Client: The target is Protein C10 from Endopterygota: MASVPGFTLETAKAILTDVLTALNTPENLQKLAEAKENSGNEMLKMMQFVFPLVTQIQMDIIKNYGFPEGREGTVQFAQLIRALEREDSEIAQLHNQVRSYFLPPVTINSSTEASL

My starting nanobody is: QVQLVESGGGMVQPGGSLRLSCAASGFTFSDADMSWVRRAPGKGPEWVSYIDSGSNLILYADSVKGRFTISRDNAKNTLYLQMNSLKPEDTALYYCARVELDGGFSVYWGQGTQVTVSS

Modelled complex:
């Protein structure tokens, strides 16, 4: 989907690179490391601690490129990136790097009791 | 309305194999990122594996890496989990999950299929 005027493959790469740069600042790496330690592989804790943090960092970047603030802009960006990644392997690689920040550190620990 | 129906669970001895399937409907499966999640007795849901819509990003929990293989058939709207070298610790209710990381976070679950590994 190309509903944002002037959106190009080059702009998409720039935005994804800016998102990755923001995720890799010392401040954000510290916050992410702490959030991931608190969560382990527990899905409910990941939804509470990790996902909102990564999502907010991405939202802060894409609004600087003309996307609407909040969920509307994030959805529009995601749709455009998914369309472009089918045609460009570099975009696909960059997008995969961003998605990996949402996922757990893949170590299974004993979990605490949880209710449904 | 999203529907996810898991199948293929059962009882096996340690070292055995099972293949789980998940039939998806009510959404465009080929655009969706998918996961397997499990819930062991007395524990909360635990992430097992993830596959993106194009099968370009595939991830596993350390405890299953090398033994489990996630795959998908977008033409059949089906997600799979091949489980080899099963251990008693793999005993759990296994859920197929649709994960929306883009545009915020949402997780949709099926009813689950029981896997029991015991001698």
């Amino acid at each position: 989907m190309a509903s944002v005027p002037g959106f190009t493959l080059e702009t998409a790469k720039a935005i994804l690179t800016d998102v990755l740069t923001a995720l890799n600042t010392p401040e954000n790496l510290q916050k992410l490391a702490e959030a991931k330690e608190n969560s382990g592989n527990e899905m409910l804790k990941m939804m509470q601690f990790v996902f909102p943090l990564v999502t907010q960092i991405q939202m802060d970047i894409i609004k600087n490129y003309g996307f609407p603030e909040g969920r509307e802009g994030t959805v529009q960006f995601a749709q455009l990136i998914r369309a472009l990644e089918r045609e460009d392997s570099e975009i696909a690689q960059l997008h995969n790097q961003v998605r990996s920040y949402f996922l757990p550190p893949v170590t299974i620990n004993s979990s605490t009791e949880a209710s449904l | 309305q999203v529907q996810l129906v898991e199948s293929g669970g059962g009882m096996v001895q340690p070292g055995g194999s099972l293949r789980l399937s998940c039939a998806a409907s009510g959404f465009t499966f080929s655009d969706a990122d998918m996961s397997w999640v499990r819930r062991a007795p007395g524990k909360g849901p635990e992430w097992v594996s993830y596959i993106d819509s194009g099968s370009n990003l595939i991830l596993y929990a350390d405890s299953v890496k090398g033994r489990f293989t996630i795959s998908r058939d977008n033409a059949k709207n089906t997600l799979y989990l091949q489980m080899n070298s099963l251990k008693p610790e793999d005993t759990a209710l296994y859920y197929c999950a649709r994960v929306e990381l883009d545009g915020g976070f949402s997780v949709y679950w099926g009813q689950g299929t029981q896997v029991t590994v015991s001698s």

Consultant: Every structure and binding outcome here is computed rather than measured.

Client: Relative to the starting design, would L101F in CDR3 be expected to raise or lower binding?

Consultant: The starting design has no reliable pose, so the contacts of its L101 are unknown. The swap would likely leave predicted binding unchanged. The larger aromatic side chain does not settle the pose, and the start remains the current lead.

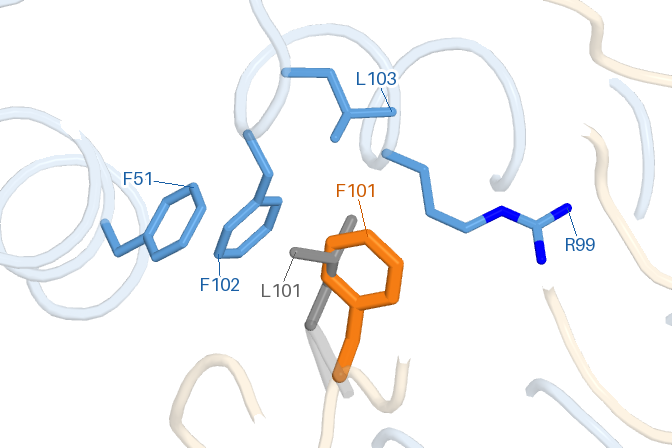
L101F is shown with the old side chain in gray, the new one in orange, and target F51, R99, F102 and L103 in blue. Here and below, any dashes link polar atoms that lie close in one sampled model; some don't hold up in repeat predictions, and the text doesn't count them.

Client: Can I order L57H, in CDR2, without expecting to lose binding?

Consultant: Binder L57 cannot be placed against the target either. No, predicted binding drops. The more polar histidine also yields no dependable pose, so contacts cannot explain the loss.

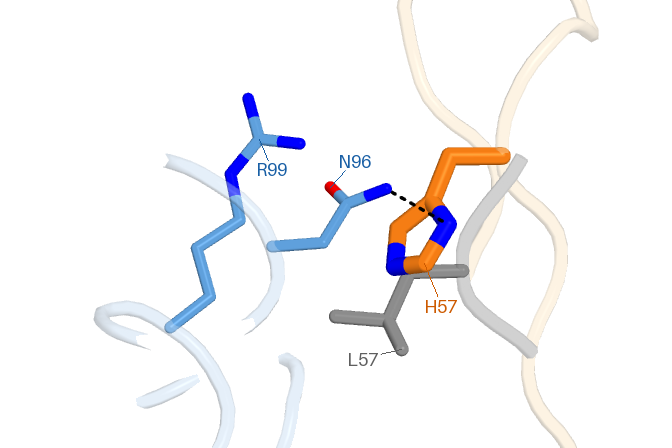
L57H is shown beside target N96 and R99.

Client: Would G104A, in CDR3, be predicted to disrupt binding?

Consultant: This glycine has no established contacts. No, predicted binding looks undisturbed. The alanine only grazes target R71, and the swap is not kept.

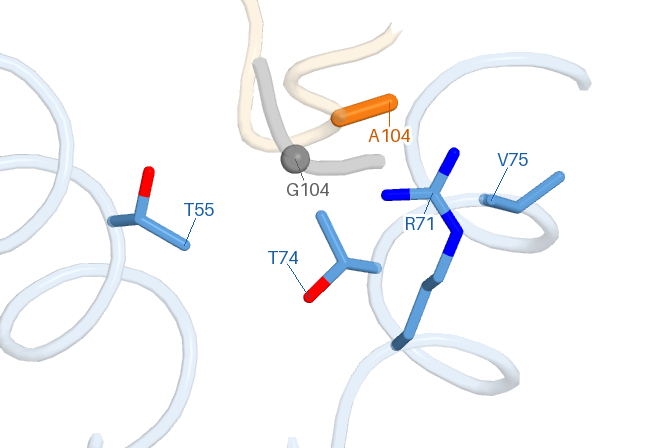
G104A is shown with target T55, R71, T74 and V75.

Client: Would N56S+L101F, in CDR2 and CDR3, be expected to raise or lower binding?

Consultant: Both original residues lack reliable contacts, and predicted binding stays about the same. The serine hydrogen-bonds to target N96 and the phenylalanine lies against target R99 and F102, but these contacts bring no clear advantage. The start remains the current lead.

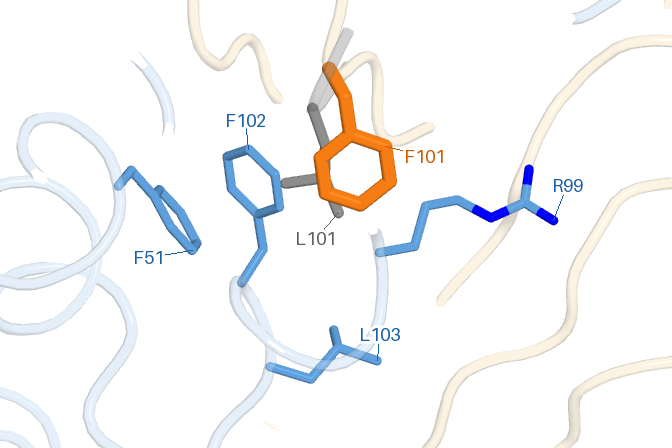
L101F, one swap of the pair, is shown with target F51, R99, F102 and L103.

Client: Can I order L59H without expecting to lose binding?

Consultant: This CDR2 leucine has no established partners. Yes, predicted binding improves. The histidine rests against target S100, L103 and V106 and hydrogen-bonds to the backbone of target P104. A loop can leave backbone groups exposed, so histidine probably suits this spot by combining packing with a hydrogen bond that leucine's side chain cannot make. This variant becomes the current lead.

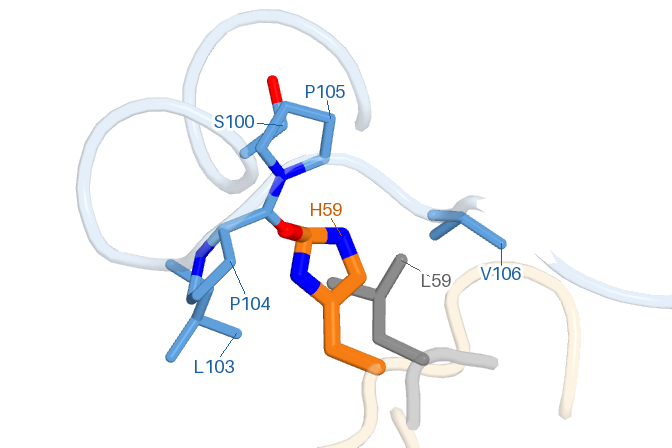
L59H is shown with target S100, L103, P104, P105 and V106.

Client: Would D33R, in CDR1, be predicted to disrupt binding?

Consultant: Binder D33 forms salt bridges with target R82 and R99. Yes, binding is predicted to be severely disrupted, and the variant has no reliable pose. The likely cause is that a long, positive side chain replaces a short acid beside two arginines, turning attraction into repulsion.

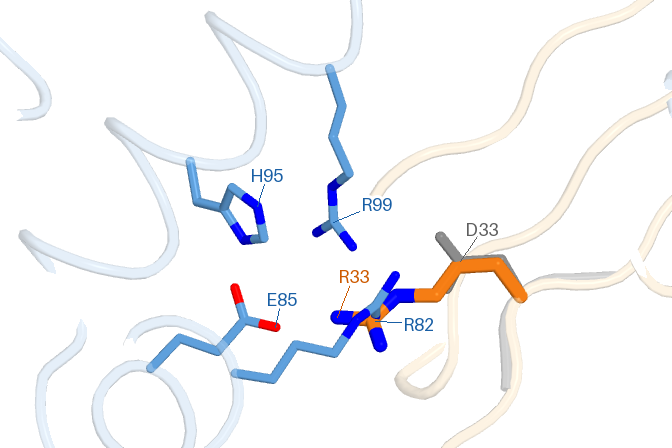
D33R, laid onto the current lead's pose, is shown with target R82, E85, H95 and R99.

Client: Relative to the current lead, would N56Q+V107R be expected to raise or lower binding?

Consultant: Binder N56 brushes target N96, while V107 in CDR3 packs against target M47. The pair is predicted to lower binding. The pose becomes uncertain, and this variant alone cannot show which swap is responsible.

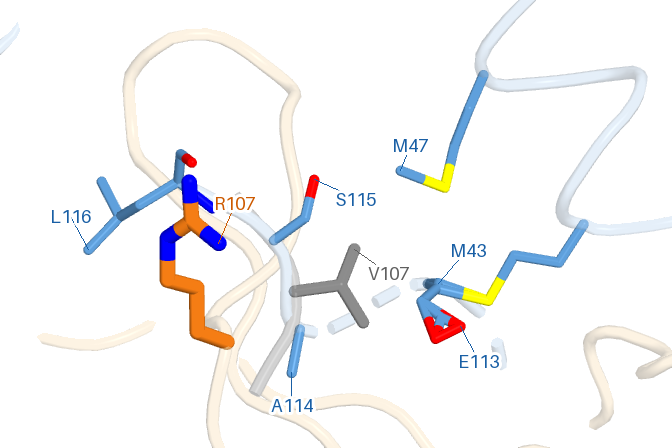
V107R, laid onto the current lead's pose, is shown with target M43, M47 and E113 through L116.

Client: Can I order I51T+G104W without expecting to lose binding?

Consultant: I51 in CDR2 has no consistent contact with the target, and binder G104 just grazes target R71. Yes, predicted binding holds steady. The threonine also finds no partner, while the tryptophan lies against target T55, M59 and R71. The pose shifts, with binder H59 trading target S100 for I108. The added surface brings no clear net gain, so neither swap is kept.

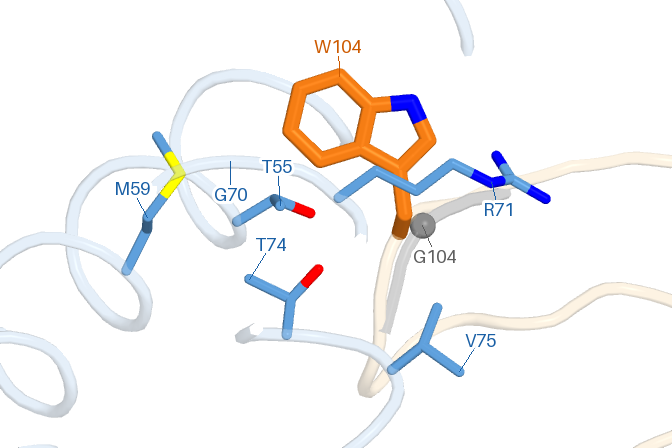
G104W is shown with target T55, M59, G70, R71, T74 and V75.

Client: Would G104L be predicted to disrupt binding?

Consultant: It replaces the same glycine at the edge of target R71. No, predicted binding looks undisturbed. The leucine packs against target R71 and V75, while binder H59 loses touch with target S100. With alanine, tryptophan and leucine variants all about neutral, position 104 seems to tolerate bulk without rewarding it. The glycine stays.

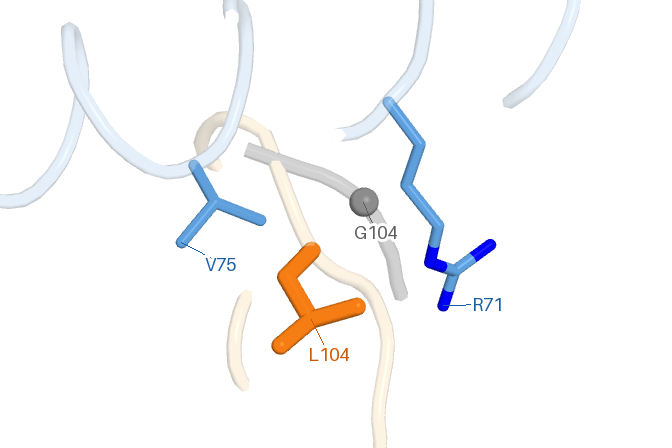
G104L is shown with target R71 and V75.

Client: Would V107R alone be expected to raise or lower binding?

Consultant: This changes only the valine resting on target M47. Predicted binding falls. Again no dependable pose emerges, so this swap is enough to cause a loss without N56Q. A small hydrophobic side chain probably suits the methionine better than a long, charged one that is costly to bury.

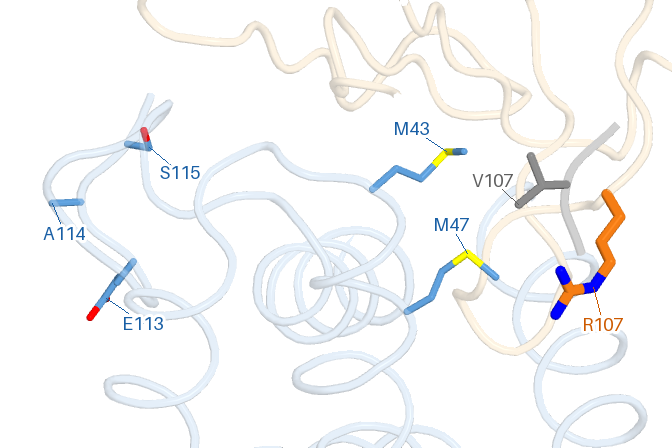
V107R is shown with target M43, M47, E113, A114 and S115.

Client: Can I order R98D without expecting to lose binding?

Consultant: Binder R98, at the base of CDR3, makes no lasting contact with the target. Yes, predicted binding holds steady. The aspartate makes none either, although the pose moves: binder W47 gains target F51, binder L57 gains target L103, and binder H59 loses target S100. This charge reversal is probably tolerated because it breaks no salt bridge to the target. The current lead is unchanged.

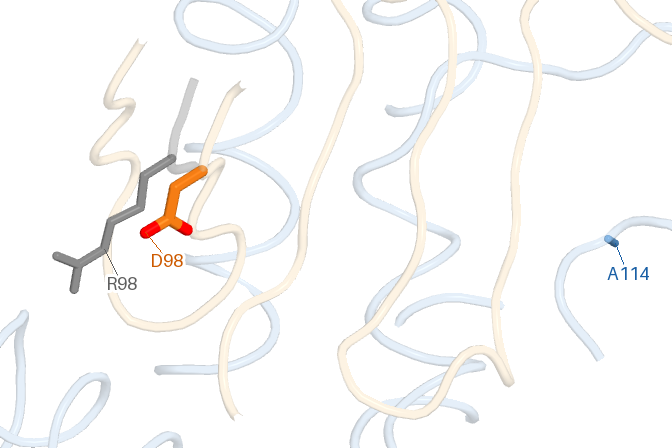
R98D is shown with target A114.

Client: Would L57Y+G103Y be predicted to disrupt binding?

Consultant: Binder L57 sits against target N96 and R99, and G103 in CDR3 skims target R71, T74, V75 and A78. No, the pair greatly enhances predicted binding. Y57 keeps both of leucine's partners and adds target S100 and L103, while Y103 only brushes target R71 and T74. The pose shifts, and framework D62 now packs against target T107 and hydrogen-bonds to its side chain and backbone. Binder H59 loses target S100, and binder F105 loses target M47.

The wider reach of Y57 and the new framework contacts may explain the gain, but neither swap can be credited alone. Both enter the current lead.

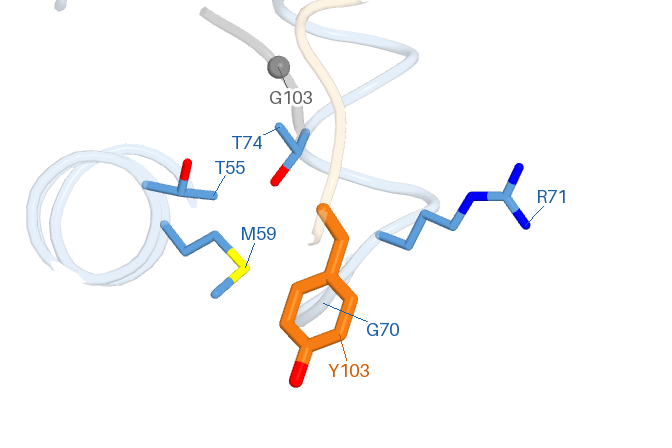
G103Y is shown with target T55, M59, G70, R71 and T74, with the old binder laid onto the new pose.

Client: Would N56T+F105W be expected to raise or lower binding?

Consultant: Binder N56 lightly touches target N96, and F105 in CDR3 rests on target F51. The pair is predicted to raise binding. The threonine still only grazes target N96, whereas the tryptophan spans target M47, F51 and P52. Elsewhere, binder W47 gains target M43 and binder E100 forms a salt bridge with target R82, while binder D52 loses its bridge to target R99.

The larger ring plausibly covers this hydrophobic patch more fully, though the threonine may also contribute. This variant becomes the current lead.

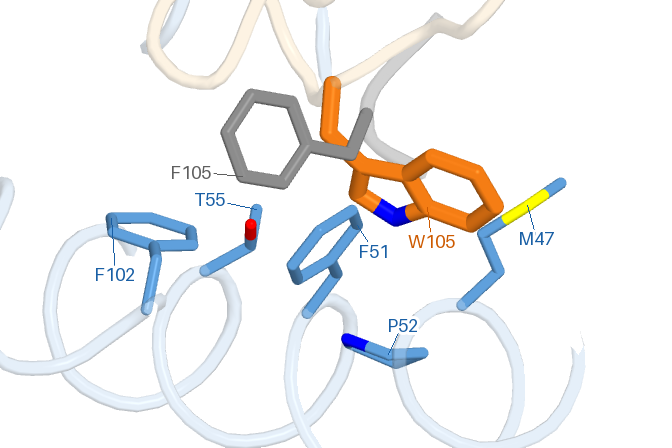
F105W is shown with target M47, F51, P52, T55 and F102.

Client: Can I order D52H+L101F without expecting to lose binding?

Consultant: D52 in CDR2 now only brushes target N96 and R99, while binder L101 nestles against target F51, F102 and L103. No, predicted binding drops. The histidine hydrogen-bonds to target E85 and R99, and the phenylalanine keeps leucine's partners. Binder D102 gains packing on target R82 and a salt bridge to target R99, but binder E100 loses its bridge to target R82. These mixed changes do not clearly explain the loss, and neither swap is kept.

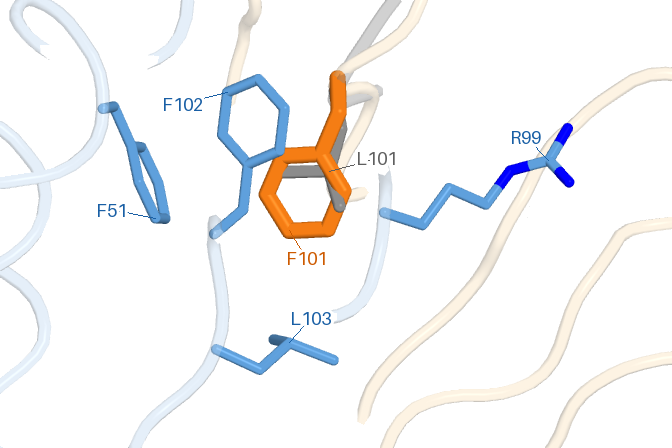
L101F is shown with target F51, R99, F102 and L103.

Client: Would D52H alone be predicted to disrupt binding?

Consultant: This replaces just the aspartate near target N96 and R99. Yes, predicted binding suffers even without L101F. The histidine hydrogen-bonds to target E85, but binder D62 loses its hold on target T107. Since both histidine variants fare worse, a small acid may suit the surroundings of target R99 better, even with little direct contact.

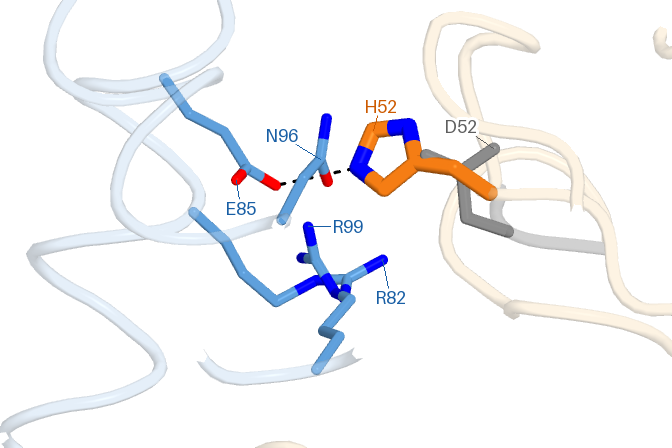
D52H is shown with target R82, E85, N96 and R99.

Client: Would D31Q, in CDR1, be expected to raise or lower binding?

Consultant: Binder D31 forms a salt bridge with target R86, and its backbone hydrogen-bonds to target R82. Predicted binding falls. Glutamine keeps the backbone bond but loses the salt bridge, and binder V99 loses contact with target M43. The negative charge probably matters here, and a neutral amide cannot supply it.

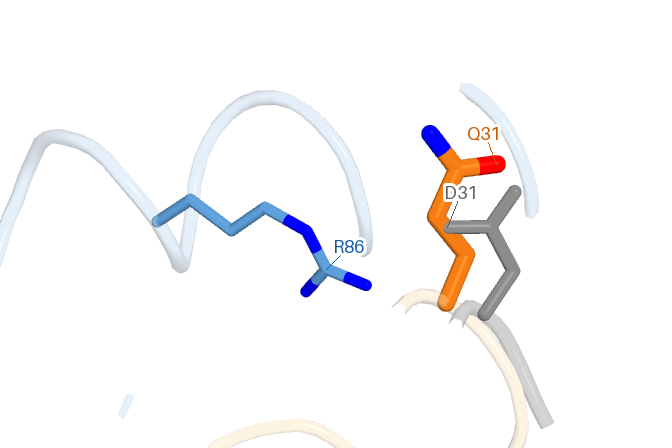
D31Q is shown with target R86.

Client: Can I order H59L+W105F without expecting to lose binding?

Consultant: Binder H59 rests on target L103 and V106 and bonds to the backbone of target P104, while binder W105 covers target M47, F51 and P52. No, predicted binding drops sharply. The leucine retains only target L103, and the phenylalanine no longer reaches target M47. Binder Y57 and D62 also lose packing, and new contacts from binder W47, Y57 and D102 evidently do not compensate. The result fits a role for both the histidine's hydrogen bond and the tryptophan's size, without separating them.

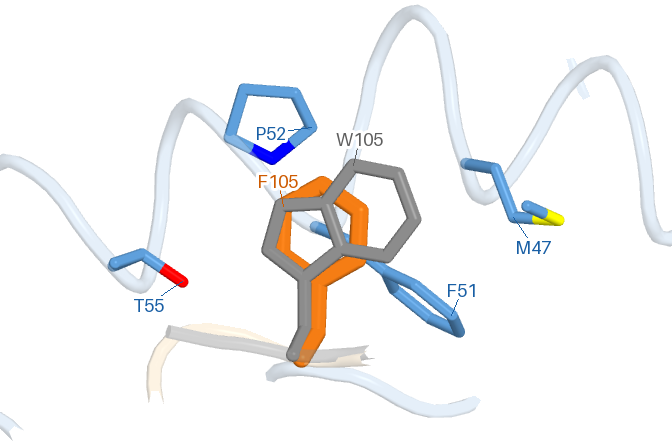
W105F is shown with target M47, F51, P52 and T55.

Client: Which design comes out best overall?

Consultant: The one carrying N56T+L57Y+L59H+G103Y+F105W. It is predicted to bind far better than the start, with moderate confidence in its modelled interface.

Its sequence is: QVQLVESGGGMVQPGGSLRLSCAASGFTFSDADMSWVRRAPGKGPEWVSYIDSGSTYIHYADSVKGRFTISRDNAKNTLYLQMNSLKPEDTALYYCARVELDYGWSVYWGQGTQVTVSS

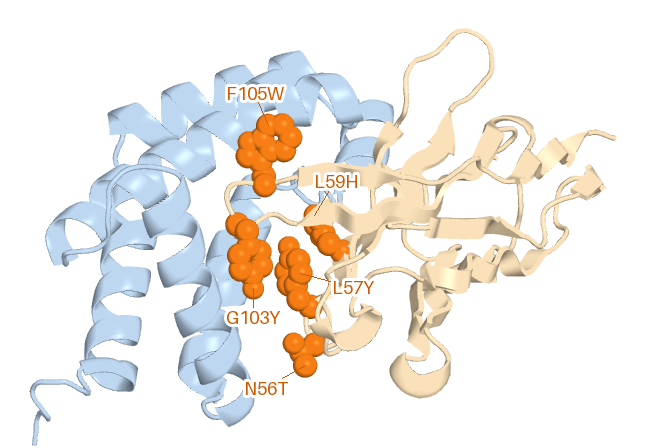
The final complex is shown with the target in pale blue, the binder in pale orange, and side chains that differ from the start as orange spheres.

Client: What does this target want from a binder?

Consultant: The predictions favor acids facing the target's arginines. Binder D31 pairs with target R86, binder D33 with target R82 and R99, and binder E100 and D102 with target R82.

They also favor hydrophobic cover for target M43, M47, F51, P52, F102 and L103, supplied by binder L101, W105 and V107 with framework residues such as W47. In CDR2, they favor a histidine at 59 that both packs and bonds to the target's loop backbone, with framework D62 holding target T107 nearby. The binder tyrosines are supported as a pair: in the final model, Y57 lies along target N96, R99, S100 and L103, and Y103 against target V75, A78, Q79 and R82.

On the binder, the predictions argue against arginine at 33 or 107, glutamine at 31, histidine at 52 or 57, and reverting 59 and 105 together. Extra bulk at 101 or 104 brings no predicted benefit.